# Mutating a nanobody against venom protein family 3 protein 2

The starting design was a nanobody (VHH) modelled against strands and loops of venom protein family 3 protein 2 from Lethocerus distinctifemur. All structures and binding effects described here were computed, and only experiments could confirm them.

Target sequence: MKYLVTILLLALAAQYSHQADCDAKGSHDSVWGTRHPTDKVIYEKRVKLDYKILRKQSVDVYFPPKGSFNDYVISRIEAYDQQSDGTGGCAFISNGGVGQTAVTFHLKTQRGEGLDFLIKIYAQK

Starting nanobody: QVQLVESGGGSVQAGGSLRLSCAASGRTSDDWSMAWFRQAPGKERENVAVIGGSGGIRYYAESVKGRFTISRDNAKNTVYLQMNSLKPEDTAVYYCAADTRPNWFSTDEKDFDYWGQGTQVTVSS

Modelled complex:
């Protein structure tokens, strides 16, 4: 019972992070965590994919960037959809995040569309 | 206008240490990424290390990992490169550079807007 529930929870978490889809039109801003009085933006990155006809696309984004490291604990993550016409992609976290020093994003487009996200990461020293 | 001035270069025997400083003056900002690059005679300029505006994110070129440490003191508008276990291959002109995009983090020299004049480091066998 205990191991079955644990395996099921892990499988659901992994399945949830990979099965989320991006079919709805509209703004797809995502926010994780909360602001704290002492946190600061430690990282900004713009991620853009051009559209591909009749295709869904995805890209993984790593923080800290590959080859780099980060000592500060993430307190808040924001992913702002820059495509204001309802064609924007969706942002998911596939690993790490708030309370960790690293995070992996999985960004997905709508079919036949691109994506353009501004990612901001806040952390406390 | 922003000025970057490197200091601390010089000659040292292999196995020795040097500490480079980069003092920034003018309209500077604590959220700029700062970097050290180096250029040996007859070679292309290469990134040595980068430190994010908050100081949490850092990158080191593979050739210097474990030997060099980048740090910053925002109260003094100064970035440091502590160079230990120096090798003749570390002989180069070392440049300080600033990426003025707030909270961005890049190792590509094209992304750096301000550059110092450089300081010579010579490591003899």
């Amino acid at each position: 019972m205990k191991y079955l529930v644990t395996i099921l929870l892990l499988a659901l978490a992994a399945q949830y992070s990979h099965q989320a889809d991006c079919d709805a039109k509209g703004s797809h801003d995502s926010v994780w965590g909360t602001r704290h009085p002492t946190d600061k933006v430690i990282y900004e990155k713009r991620v853009k994919l051009d559209y591909k006809i009749l295709r869904k696309q995805s890209v993984d984004v790593y923080f800290p960037p590959k080859g780099s490291f980060n000592d500060y604990v993430i307190s808040r993550i924001e992913a702002y959809d820059q495509q204001s016409d309802g064609t924007g992609g969706c942002a998911f976290i596939s690993n790490g995040g708030v309370g960790q020093t690293a995070v992996t994003f999985h960004l997905k487009t709508q079919r036949g569309e691109g994506l353009d996200f501004l990612i901001k990461i806040y952390a406390q020293k | 206008q922003v000025q970057l001035v490197e200091s601390g270069g010089g000659s040292v025997q292999a196995g020795g240490s040097l500490r480079l400083s980069c003092a920034a003056s003018g309209r500077t900002s604590d959220d700029w990424s700062m970097a050290w690059f180096r250029q040996a005679p007859g070679k292309e300029r290469e990134n040595v290390a980068v430190i994010g505006g908050s100081g949490g994110i850092r990158y080191y070129a593979e050739s210097v990992k474990g030997r060099f440490t980048i740090s910053r003191d925002n109260a003094k508008n100064t970035v440091y490169l502590q160079m230990n276990s120096l090798k003749p291959e570390d002989t180069a002109v070392y440049y300080c550079a600033a990426d003025t995009r707030p909270n961005w983090f890049s190792t590509d020299e094209k992304d750096f807007d301000y550059w110092g004049q450089g300081t010579q480091v010579t490591v003899s066998s």

Numbering runs sequentially along each chain, without an antibody scheme. In the binder's CDR2 loop, Ser54 lay against target Ile42 and Tyr72, Ile57 against Tyr43 and Phe63, and Tyr59 against Gly67. Binder Arg58 paired backbones with target Phe69 and formed a salt bridge with Asp71, while framework Tyr60 also met Phe69. In CDR3, Asn103 hydrogen-bonded to target Glu44, and Phe105 rested on target Tyr43 and Ser68.

Each step was compared with the parent sequence, the best design up to that point.

## Step 1: S54V/W104M

S54V/W104M was predicted to be beneficial. Binder Val54 kept serine's contacts with target Ile42 and Tyr72, including the backbone hydrogen bond to Tyr72, and also reached Lys40. Binder Met104 only grazed target Glu44, whereas tryptophan had brushed Arg46 too. Valine plausibly suited this largely nonpolar patch, although neither mutation was tested alone. Both were carried forward.

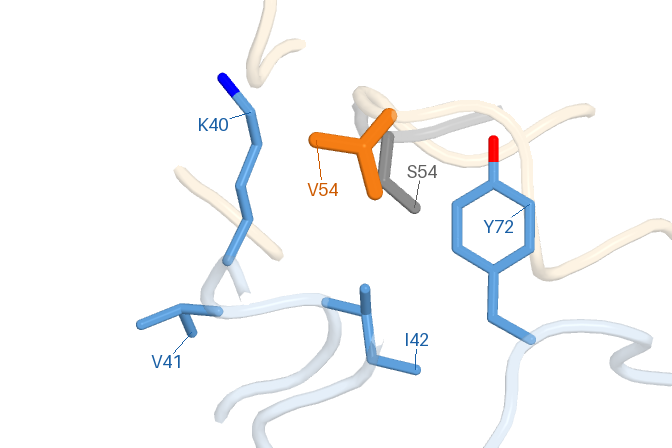
S54V, with the old side chain in gray, the new one in orange, and target Lys40, Ile42 and Tyr72 in blue. Here and below, any dashes link polar atoms that lie close in one sampled model; the description keeps to bonds found in a majority of the models.

## Step 2: I57M/F105H

Predicted binding was greatly reduced by I57M/F105H. Binder Ile57 and Phe105 had both leaned on target Tyr43, but the variant could not be placed reliably. A more flexible chain and a more polar ring may have fitted that aromatic surface poorly. The parent sequence was kept.

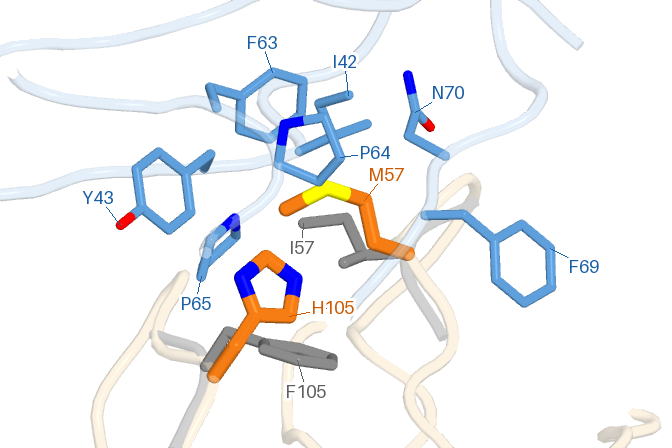
I57M/F105H laid onto the parent's pose, near target Tyr43, Phe63 and Pro65.

## Step 3: G56L/I57L/R58Y

G56L/I57L/R58Y was computed to be highly unfavorable and was discarded. In the parent, binder Gly56 and Arg58 made backbone hydrogen bonds to target Asp71 and Phe69, respectively. No dependable arrangement emerged for the variant. Tyrosine cannot replace arginine's charge beside Asp71, but either leucine could also have contributed.

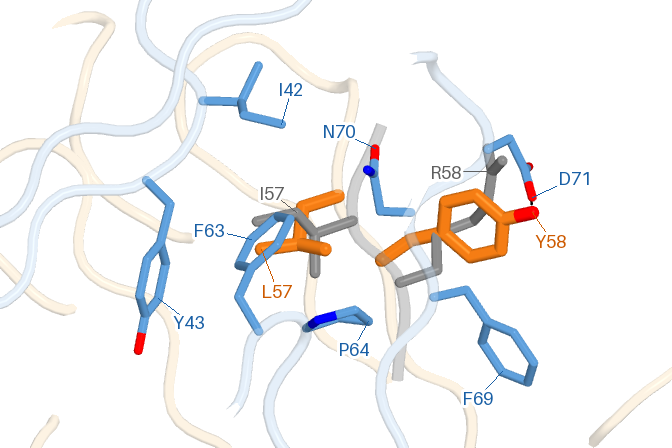
I57L and R58Y beside target Phe63, Phe69 and Asp71.

## Step 4: G56S/Y59I

The G56S/Y59I variant was expected to be a weaker binder and was dropped. Binder Ser56 touched target Tyr72 but lacked glycine's backbone bond to Asp71. Binder Ile59 met target Gly67 and Ser68, as tyrosine had in the parent. These contacts did not reveal which mutation was responsible.

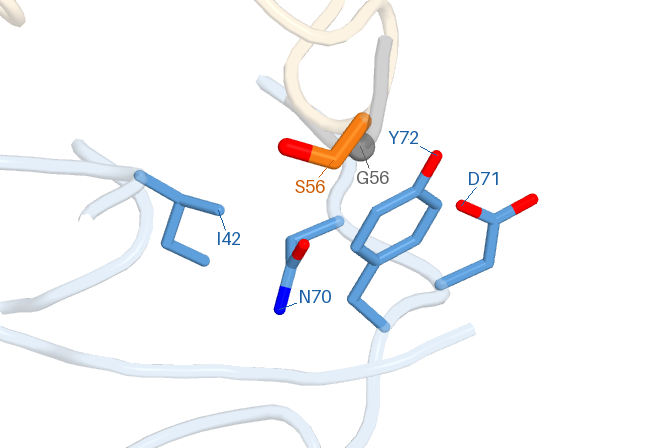
G56S near target Ile42, Asp71 and Tyr72.

## Step 5: I57P

On its own, I57P was predicted to be severely damaging, so the parent sequence stayed. Isoleucine had covered target Tyr43 and Phe63, whereas the variant's placement was uncertain. Proline shortens the side chain and restricts the backbone, which this version of the binder may have accommodated poorly.

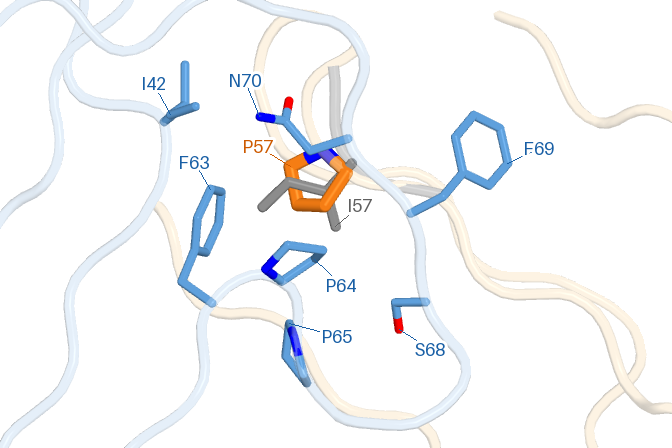
I57P with target Ile42, Phe63 and Phe69.

## Step 6: Y59L

Y59L was predicted to be strongly deleterious and was set aside. The binder's tyrosine had rested against target Gly67 and Ser68, and with leucine no trustworthy complex was obtained. A flat ring may lie along this stretch of loop better than a branched side chain, consistent with the isoleucine in step 4.

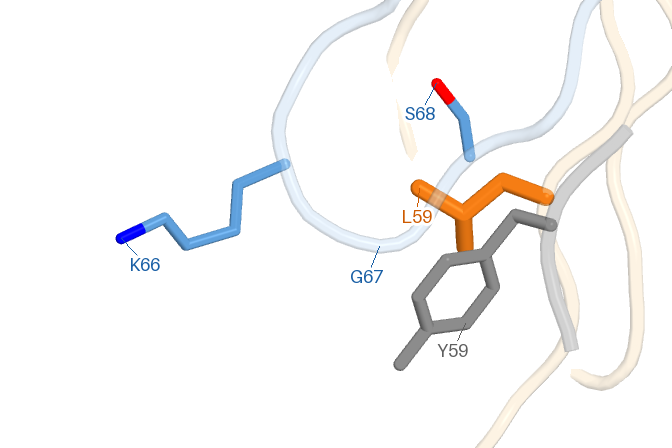
Y59L next to target Lys66, Gly67 and Ser68.

## Step 7: G56A

With G56A, predicted binding was improved. Binder residue 56 exchanged its backbone hydrogen bond to target Asp71 for contact with Ile42 and Tyr72. A small methyl group probably complemented these hydrophobic side chains better than the polar serine of step 4, which reached only Tyr72. Ala56 joined the parent sequence.

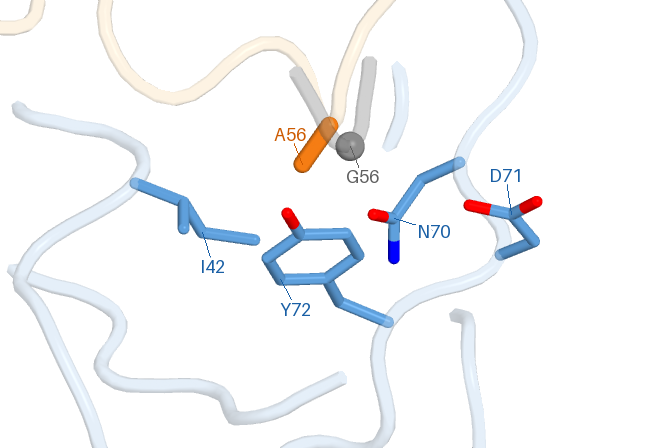
G56A among target Ile42, Asp71 and Tyr72.

## Step 8: P102G/F105D

P102G/F105D was computed to be very unfavorable and was not retained. Binder Gly102 lost proline's faint contact with target Glu44. Binder Asp105 left target Ser68 but stayed against Tyr43, gaining a hydrogen bond to it and a salt bridge to Lys45. Meanwhile, binder Asn103 lost its contacts with target Val41 and Tyr43 and its backbone pairing with Glu44. The new polar bonds apparently could not compensate for a disturbed CDR3.

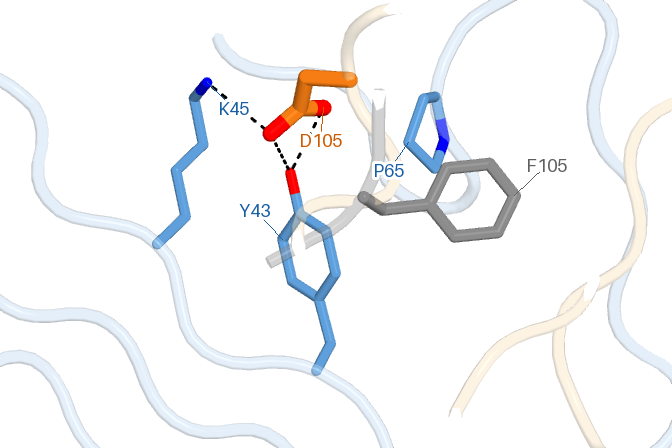
F105D near target Tyr43 and Lys45, with the old binder laid onto the new pose.

## Step 9: N103Y/F105P

A much weaker binder was expected from N103Y/F105P, which was rejected. Binder Tyr103 kept the backbone pairing with target Glu44 and reached Ile42, but lost asparagine's additional hydrogen bond to Glu44. Binder Pro105 retained target Tyr43 without Ser68, and binder Met104 ceased to press against Glu44. Losing either the amide or the phenyl ring could have been costly.

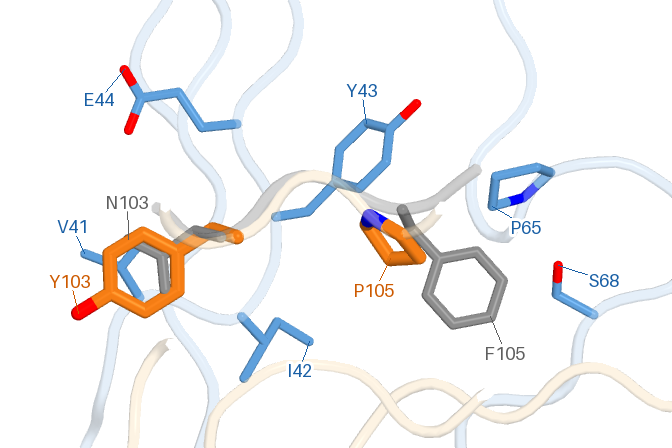
N103Y/F105P facing target Ile42, Tyr43, Glu44 and Ser68.

## Step 10: S33A/A56G/M104W

S33A/A56G/M104W was predicted to be deleterious, leaving the parent sequence in place. Binder residue 33, in CDR1, had no lasting target contact before or after, and Trp104 met target Glu44 more lightly than methionine had. Binder Gly56 regained its bond to target Asp71 but gave up Ile42 and Tyr72. Given step 7, removing that methyl group probably contributed.

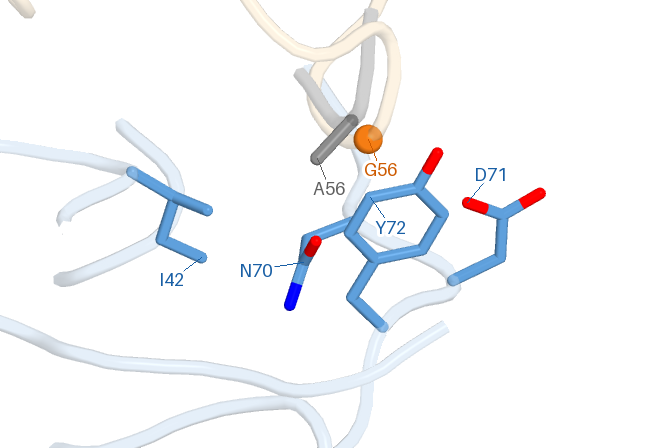
A56G alongside target Ile42, Asp71 and Tyr72.

## Step 11: I57P/Y59F/D99L

I57P/Y59F/D99L was predicted to be advantageous, and the variant became the parent sequence. Binder Pro57 kept target Phe63 but released Tyr43, while binder Phe59 preserved a ring against target Gly67 and Ser68. Neither aspartate nor leucine at binder position 99 engaged the target steadily. Elsewhere in the binder, Phe105 traded target Ser68 for Pro65, Ala56 lost Ile42, and Met104 lost Glu44.

The contacts did not explain the gain. Because I57P alone had fared badly in step 5, its effect seemingly depended on context, which now included Ala56, Phe59 and Leu99.

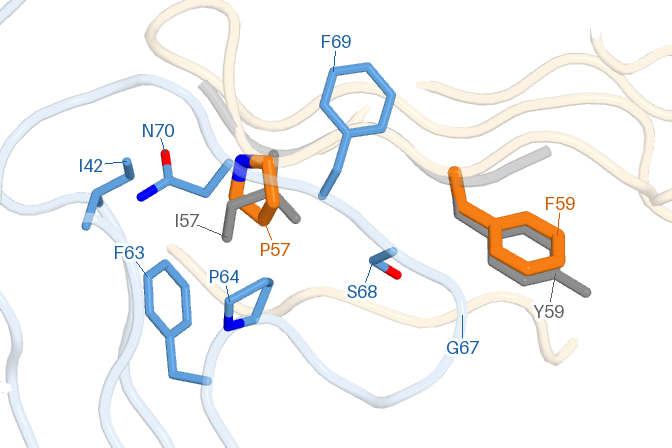
I57P and Y59F with target Phe63, Gly67 and Ser68.

## Step 12: V54S/G55V

V54S/G55V sharply reduced predicted binding and was discarded. Binder Val54 had sat among target Lys40, Ile42 and Tyr72, with Gly55 just skimming Tyr72. The variant had no well-defined placement, so lost hydrophobic contact at 54 and crowding at 55 remained only possibilities.

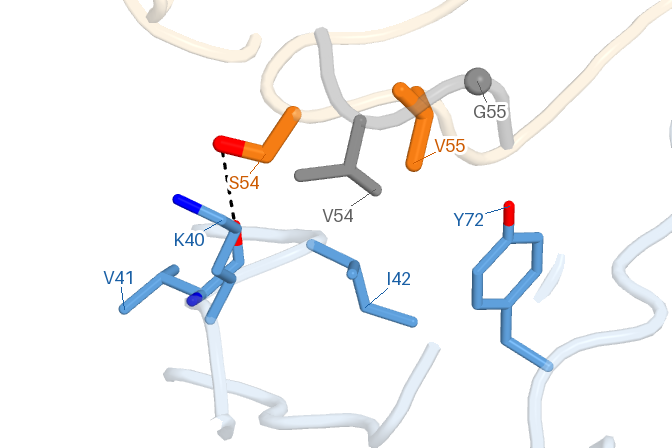
V54S/G55V near target Lys40, Ile42 and Tyr72.

## Step 13: F59H/N103K

F59H/N103K was predicted to be highly damaging and was not kept. Binder His59 stayed against target Gly67 and Ser68 and added hydrogen bonds to both. Binder Lys103 held the backbone pairing with target Glu44 but lost the additional bond to it, along with the Tyr43 contact. Lysine may have fitted the strand poorly, or histidine's bonds may not have repaid the cost of shedding water.

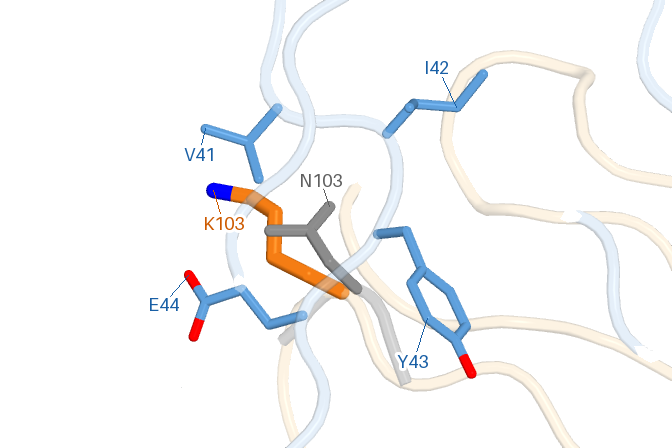
N103K opposite target Val41, Tyr43 and Glu44.

## Step 14: G55A/N103S/F105G

The G55A/N103S/F105G variant was expected to be a far weaker binder and was dropped. Its position on the target could not be established. Shrinking binder Asn103 and Phe105 presumably removed much of the surface meeting target Tyr43, although alanine at 55 might also have altered CDR2.

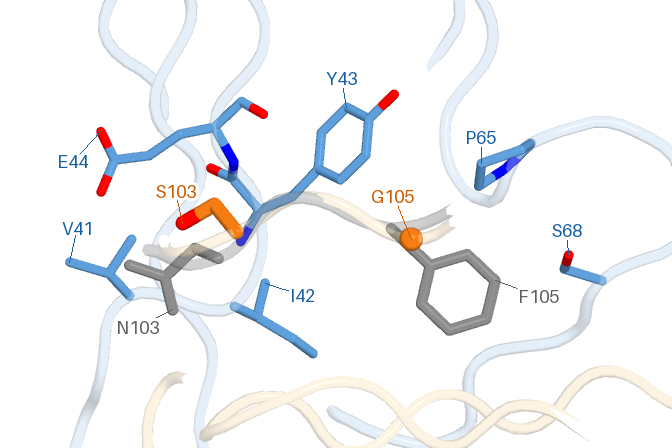
N103S and F105G laid onto the parent's pose, by target Tyr43, Glu44 and Pro65.

## Step 15: V54D

The single mutation V54D was computed to be strongly unfavorable, so valine stayed. Binder Asp54 still touched target Lys40 and kept the backbone hydrogen bond to Tyr72, but no longer nestled against Ile42 and Tyr72. No salt bridge with Lys40 appeared. This suggested that the site rewarded nonpolar contact more than a complementary charge.

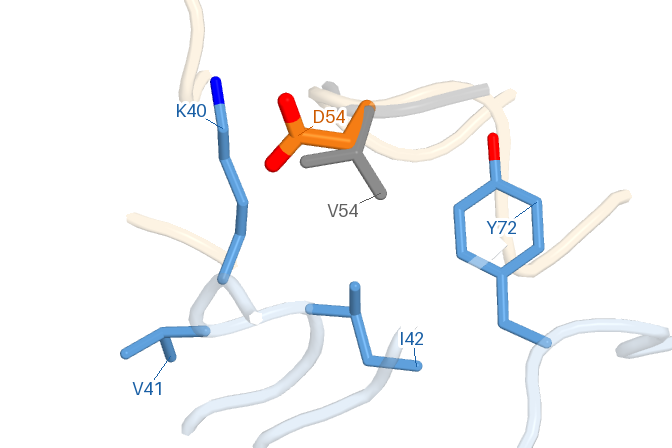
V54D beside target Lys40, Ile42 and Tyr72.

## Step 16: V54I/A56I/N103D

V54I/A56I/N103D was predicted to be severely deleterious and was rejected. No credible complex was available to explain why. The isoleucines may have crowded target Tyr72, where binder Val54 and Ala56 had fitted, and Asp103 would have brought a negative charge to asparagine's place beside target Glu44.

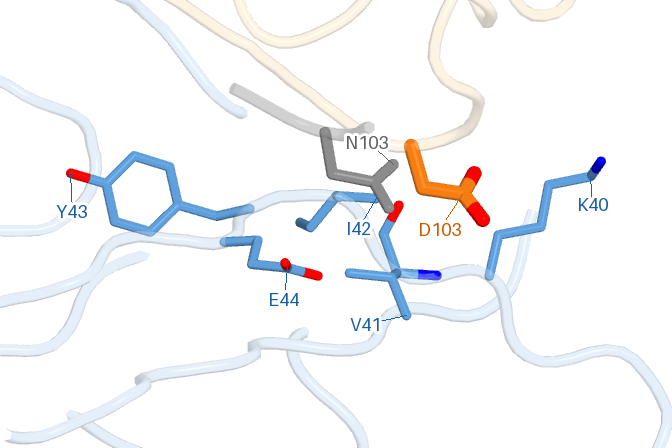
N103D with target Val41, Tyr43 and Glu44.

## The resulting design

The best design came from step 11 and carried S54V/G56A/I57P/Y59F/D99L/W104M. Its predicted binding was greatly improved over the start, and its interface was modelled with confidence.

Final nanobody: QVQLVESGGGSVQAGGSLRLSCAASGRTSDDWSMAWFRQAPGKERENVAVIGGVGAPRFYAESVKGRFTISRDNAKNTVYLQMNSLKPEDTAVYYCAALTRPNMFSTDEKDFDYWGQGTQVTVSS

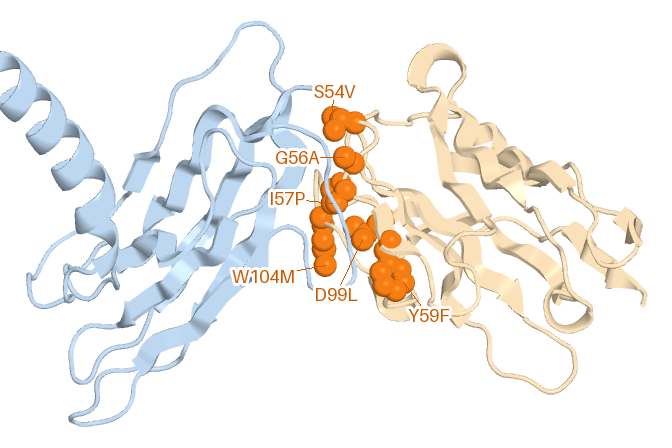
The whole final complex, with the target pale blue, the binder pale orange, and side chains that differ from the start as orange spheres.

## What this target wants from a binder

In CDR2, the predictions favored compact nonpolar residues around target Tyr72: valine at 54, also meeting Lys40 and Ile42, and alanine at 56. They favored tyrosine or phenylalanine at 59, along target Gly67 and Ser68. Binder Arg58 linked to target Phe69 and Asp71, though it was never changed alone. Position 57 supplied nonpolar contact with target Phe63, with proline accepted only alongside other mutations.

In CDR3, the favored designs kept Asn103 bonded to target Glu44, and Phe105 against target Tyr43. Every variant that replaced either was predicted to bind much more weakly, although each carried several mutations.

The predictions argued against aspartate at 54 and leucine at 59 and, less directly, against replacing Gly55 or putting bulky residues at 56. They also disfavored variants that gained polar bonds while loosening the fit of binder residue 103 along the target strand.